Designing a nanobody against a DUF551 protein

The target is a DUF551 domain-containing protein from Paenibacillus.

Target sequence: MIEWRKYDPTDRSIPSHVDHIVTNGRNTLIAQHASIPGKGKYGWRINNALIPWVTHWSPINKPGEEEA

Starting nanobody, with both chains numbered sequentially: QVQLVESGGGSVQAGGSLRLSCAASGRLSSNYLMAWFRQAPGKERENVAVINWNGDRTYYAESVKGRFTISRDNAKNTVYLQMNSLKPEDTAVYYCAAIGFYYSGGYYARQGTYWGQGTQVTVSS

This is the structural model for those sequences.
Amino acid sequence: MIEWRKYDPTDRSIPSHVDHIVTNGRNTLIAQHASIPGKGKYGWRINNALIPWVTHWSPINKPGEEEA
Amino acid sequence: QVQLVESGGGSVQAGGSLRLSCAASGRLSSNYLMAWFRQAPGKERENVAVINWNGDRTYYAESVKGRFTISRDNAKNTVYLQMNSLKPEDTAVYYCAAIGFYYSGGYYARQGTYWGQGTQVTVSS
Repeated sequence: MIEWRKYDPTDRSIPSHVDHIVTNGRNTLIAQHASIPGKGKYGWRINNALIPWVTHWSPINKPGEEEA
Repeated sequence: QVQLVESGGGSVQAGGSLRLSCAASGRLSSNYLMAWFRQAPGKERENVAVINWNGDRTYYAESVKGRFTISRDNAKNTVYLQMNSLKPEDTAVYYCAAIGFYYSGGYYARQGTYWGQGTQVTVSS
């Protein structure tokens, strides 16, 4: 079961550079919350490319399911 | 392995239209979303449109909504971006991406992301 958390861009407690599930209710991806030094604010990213549509996120909770 | 090749970029006057194509070589599965990203000079690469495998779920960034349309032809293994009412701020390198994600019953599997090499779109006033 996915426990969705509403994305608040001011939330400083979101772990950075860690894979999370992100969604806008229509599309769901795995992305990381991160900033790029010298480029701007924290945001959700895939390979540093910005995903500007995220409304909700969830931790990935399965031990050993990380990409090898 | 999968290669993505973009085409259809070029120069156009403001108000004009372009259609980008993204041909995939190799096998993609239904677990892949197709997307268009763009990177303008001095800006970070950002997503502008997404389409799922079946083509019935799409997303558009607010800056392009109503002007751009993403579509796909799975028989040709090709994704399109129809760009209408182009503005100078649409000037960017446009990248096609195939983004893999699998989720079932509380279990996750990350699949890789494939990127094209990009196609330049230039919109002059």

None of these binders was made or tested; structures and binding effects alike are predictions.

What happens when the binder takes two swaps, L33→M in CDR1 and Q111→G in CDR3?

Result: The pair is computed to be favorable and becomes the reference, the design that subsequent trials build on and are compared with. The starting nanobody could not be placed reliably on the target; now M33 rests against target L29, while G111 makes no lasting contact. Flexible methionine may fit the leucine well, or glycine may let CDR3 bend differently.

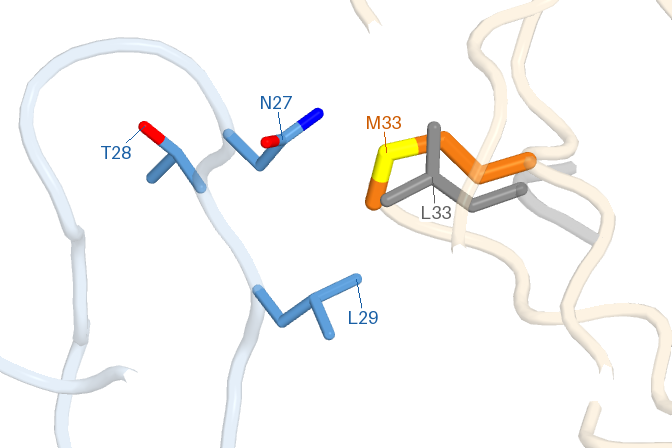
L33→M near target N27, T28 and L29, with the old side chain gray, the new one orange and target residues blue. Here and below, any dashes link polar atoms that lie close in one sampled model; the text goes by what most predictions agree on, which may be fewer bonds.

How does the binder fare with T58→V in CDR2, plus G112→S and T113→N in CDR3?

Result: The modelled interaction gets stronger, and all three swaps enter the reference. T113 only grazed target I46 and N47, whereas the amide-bearing N113 hydrogen-bonds to that asparagine. Position 58 still brushes target R26 and N27, and 112 has no steady partner. Elsewhere, binder F37 and W115 settle against target I46, and binder V50 against target N27. The new bond plausibly helps, though its share cannot be separated.

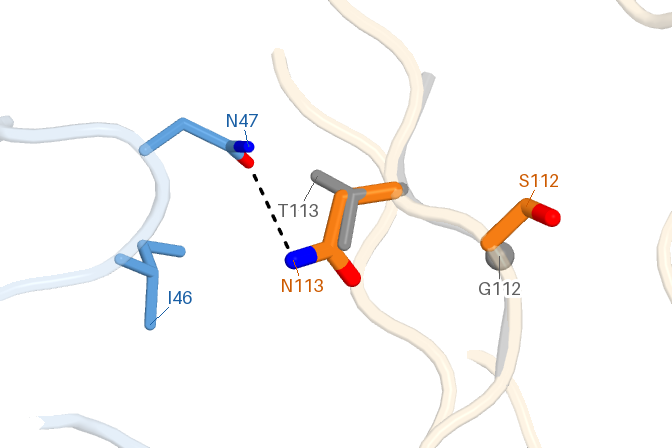
T113→N and G112→S, with target I46 and N47.

What would you expect from R57→S and V58→I in CDR2, together with Y107→E in CDR3?

Result: This variant is far less likely to bind, by the model, and is dropped. It has no dependable placement. In the reference, R57 hydrogen-bonds to the backbone of target R26 and, through its own backbone, to target N27, while Y107 lies against target K62 and P63. Serine may lack the reach, and glutamate the flat packing surface.

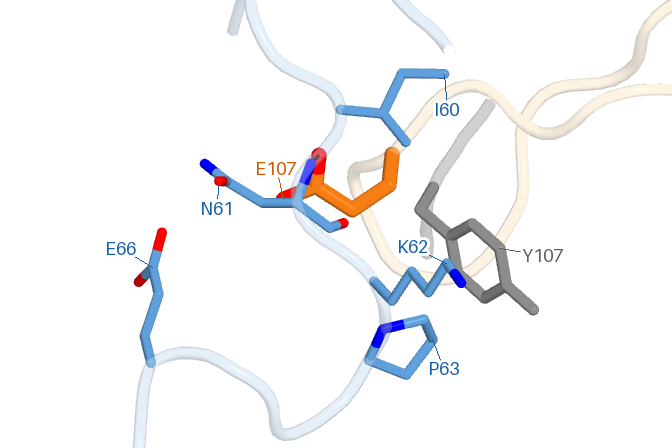
Y107→E beside target I60, N61, K62 and P63.

Suppose the swaps are R57→Y and Y59→R in CDR2, with I99→K in CDR3. What follows?

Result: The trio comes out far behind in the prediction, so the reference stands. No clear binding arrangement emerges. Besides replacing R57, the trial puts positive charges where Y59 met target W53 and where I99 met target L29 and I46. Burying charge against such hydrophobic partners is probably costly.

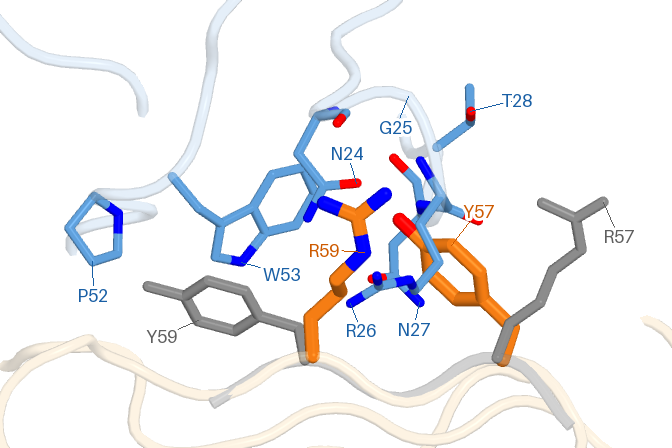
R57→Y and Y59→R laid onto the reference pose, near target R26, N27 and W53.

And what of R57→K in CDR2, combined with Y107→D and Y108→M in CDR3?

Result: The combination is predicted to be strongly deleterious and is discarded. K57 touches target R26 but makes neither of the hydrogen bonds R57 made. D107 keeps target P63 and loses K62; M108 keeps target I21 and loses I2. Binder F37, V50 and F101 also lose contact with target I46, N27 and I21, respectively, suggesting a general loosening.

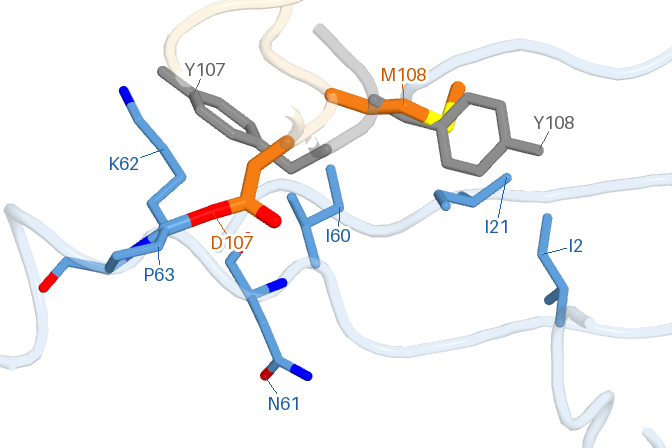
Y108→M and Y107→D, with target I2, I21, K62 and P63.

Where do R57→I in CDR2 and Y108→E and R110→L in CDR3 take the design?

Result: The modelled interaction gets much weaker, and the reference is retained. The variant finds no reliable position. The swaps remove R57, the Y108 ring that covered target I2 and I21, and the R110 side chain that formed a salt bridge with target D19 and leaned on I30. Any of these could contribute.

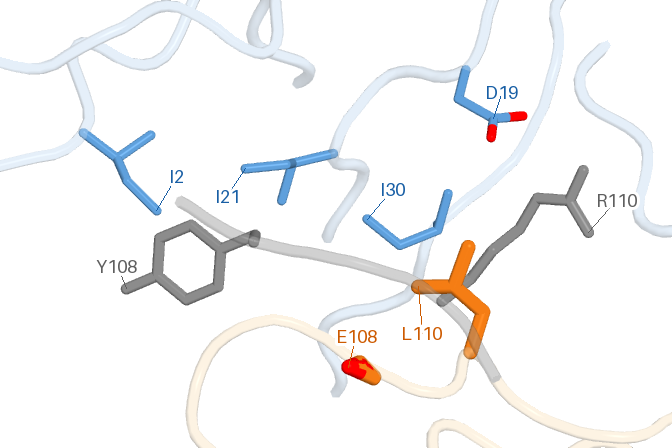
R110→L and Y108→E among target I2, D19, I21 and I30.

What does A109→T in CDR3 do?

Result: It is predicted to be neutral and is not kept. Both side chains merely skim target I30, so threonine's added hydroxyl and methyl apparently find little to do.

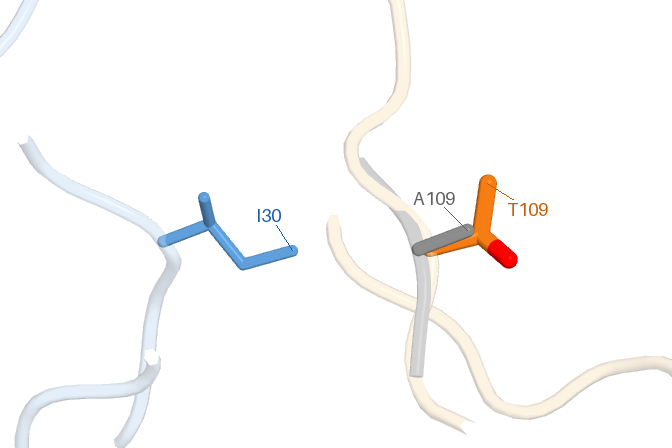
A109→T next to target I30.

How about Y59→T, which trades a ring for a small polar side chain in CDR2?

Result: The swap is predicted to be beneficial and joins the reference. Tyrosine lay against target W53. Threonine keeps that contact and adds hydrogen bonds to target N24 and N27, as well as a bond from its backbone to N27. Binder V50 now reaches target W53 too. The shorter side chain probably places its hydroxyl where the asparagines can use it.

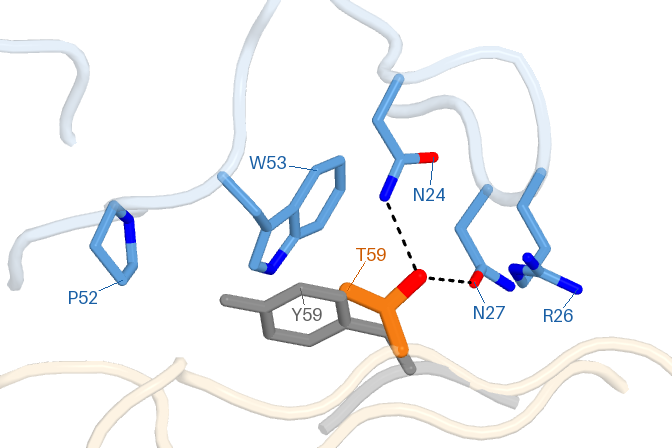
Y59→T with target N24, N27 and W53.

What comes of pairing T59→I in CDR2 with R110→L in CDR3?

Result: The pair is computed to be highly unfavorable and is set aside. The binder can no longer be placed with confidence. Isoleucine has no hydroxyl to offer target N24 and N27, and leucine cannot form a salt bridge with target D19. This trial alone cannot say which matters more.

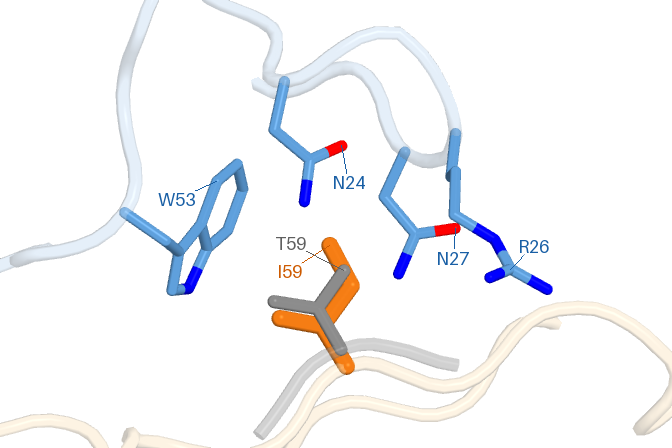
T59→I near target N24, R26, N27 and W53.

What if Y107→F removes a hydroxyl from CDR3?

Result: The variant comes out about level in the prediction, and Y107 stays. Tyrosine by now contacts target I60, K62 and P63; phenylalanine retains the latter two. The ring seems to matter more than the hydroxyl.

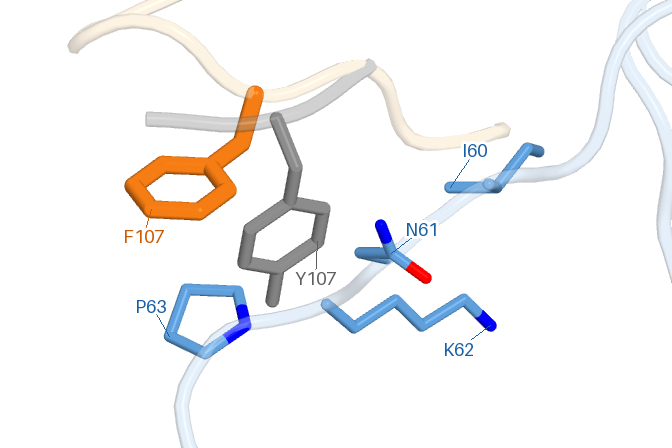
Y107→F alongside target I60, K62 and P63.

How does the design respond to I99→F in CDR3?

Result: The modelled interaction is essentially unchanged, so I99 remains. Either residue nestles against target L29 and I46, suggesting that this patch accepts different hydrophobic shapes. Binder M33 gains contact with target N27, while binder F37 and Y107 lose target I46 and I60, respectively.

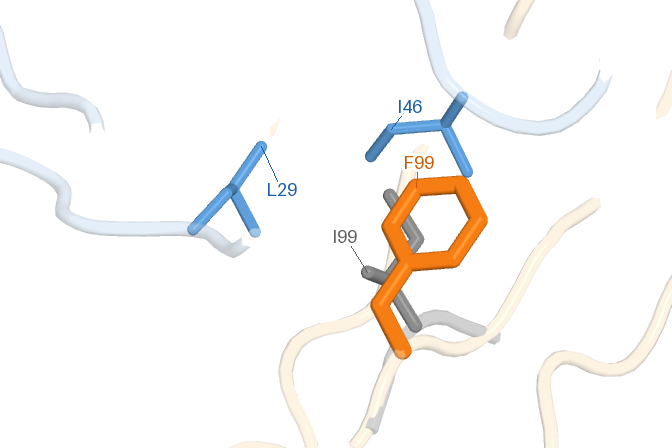
I99→F with target L29 and I46.

What is the effect of R110→A in CDR3?

Result: The variant is about as likely to bind, by the model, and the reference holds. The salt bridge to target D19 disappears, but alanine still meets target I30. The bridge therefore looks dispensable. That shifts suspicion toward the swaps that accompanied R110→L, although leucine was never tried alone.

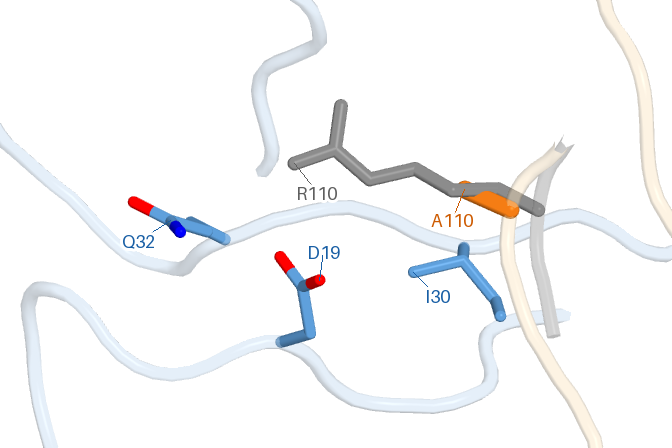
R110→A near target D19, I30 and Q32.

And if G105→R adds a long, charged side chain to CDR3?

Result: The swap is computed to make little difference and is not carried forward. Glycine and arginine both just graze target P63, consistent with a position at the rim of the interface.

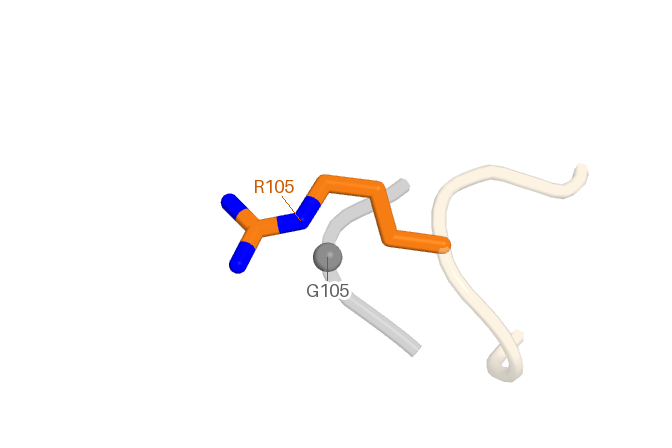
G105→R, with no target residue near enough to be drawn.

What do three CDR3 swaps, F101→W, Y108→T and R110→M, do together?

Result: The set is predicted to be neutral, leaving the reference in place. W101 keeps phenylalanine's contacts with target I21, T28, L29 and I30 and adds a hydrogen bond to the T28 backbone. T108 leaves target I2 and I21 for I30 and I60, bonding backbone to backbone with target N61. M110 retains target I30 without the salt bridge. Binder Y103 picks up target I2 and the M1 backbone, while binder F37 and Y107 lose target I46 and I60. Gains and losses may cancel.

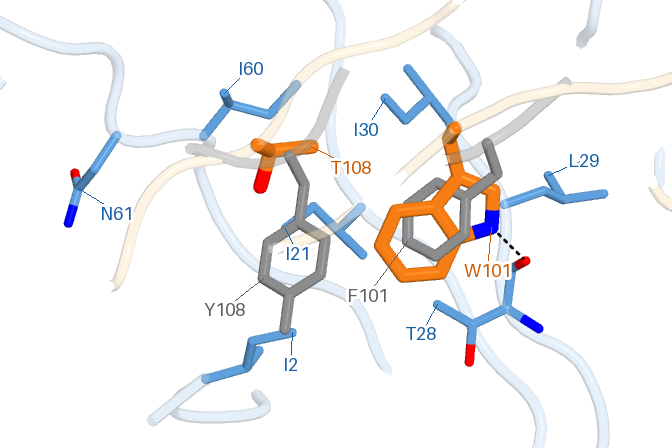
F101→W and Y108→T amid target I21, T28, I30, I60 and N61.

Which way do G105→A and Y108→D in CDR3 move the design?

Result: It comes out behind in the prediction, and neither swap is adopted. Position 108 gives up target I2 and I21 and brings a negative charge close to target D19, which probably repels it. A105 has no steady contact, and binder Y107 parts from target I60, K62 and P63. Aspartate is the likelier cause, though it is not isolated.

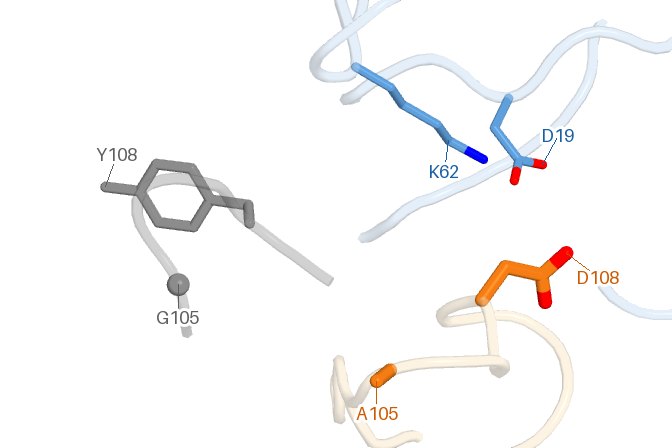
Y108→D and G105→A near target D19 and K62, with the reference binder laid onto the new pose.

What happens with V50→Q in CDR2?

Result: The binder is much less likely to bind, by the model, so V50 stays. Valine sits against target N27 and W53; glutamine keeps only N27, and binder E46 loses target L50. A longer, polar side chain seems a poor match for the space beside the tryptophan.

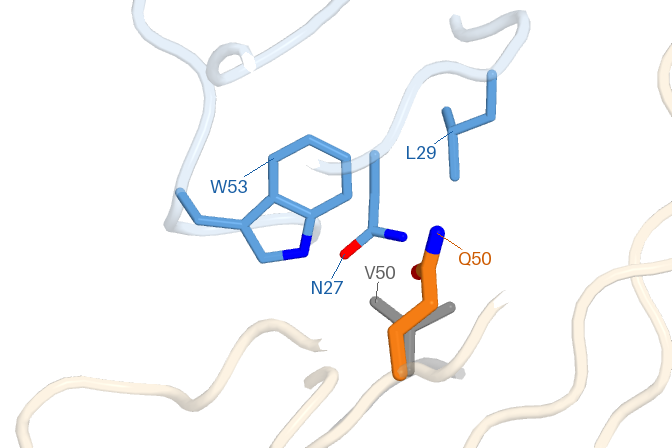
V50→Q with target N27, L29 and W53.

The best design overall carries L33→M, T58→V, Y59→T, Q111→G, G112→S and T113→N. It comes out far ahead of the start in the prediction, with a confidently modelled interface.

Final sequence: QVQLVESGGGSVQAGGSLRLSCAASGRLSSNYMMAWFRQAPGKERENVAVINWNGDRVTYAESVKGRFTISRDNAKNTVYLQMNSLKPEDTAVYYCAAIGFYYSGGYYARGSNYWGQGTQVTVSS

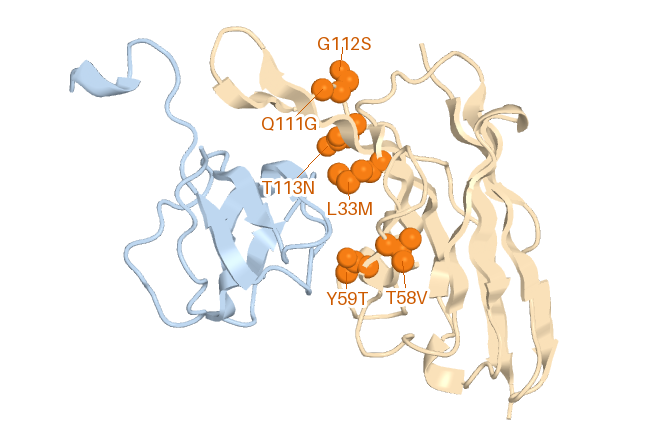
The whole final complex, with the target pale blue, the binder pale orange and side chains that differ from the start as orange spheres.

So what does this target want from a binder? Around target N24, R26, N27 and W53, the predictions favor a small hydrogen-bonding threonine at binder 59 and a compact hydrophobic valine at 50. They also support keeping R57, although it was only ever replaced alongside other swaps.

Over target I21, L29, I30 and I46, they favor hydrophobic side chains at binder 33, 99 and 101, flanked by an aromatic ring at 107 against target K62 and P63 and an asparagine at 113 bonding to target N47. The binder's unaltered framework contributes modelled contacts too: F37 and W115 cover target I46 and A49, E44 forms a salt bridge with target R45, and the nearby backbone pairs with target L50.

Binder 105, 109 and 110 tolerate some change. The predictions argue against glutamine at 50 and, less certainly because those swaps came in groups, against isoleucine or arginine at 59, lysine at 99, and acidic side chains at 107 or 108.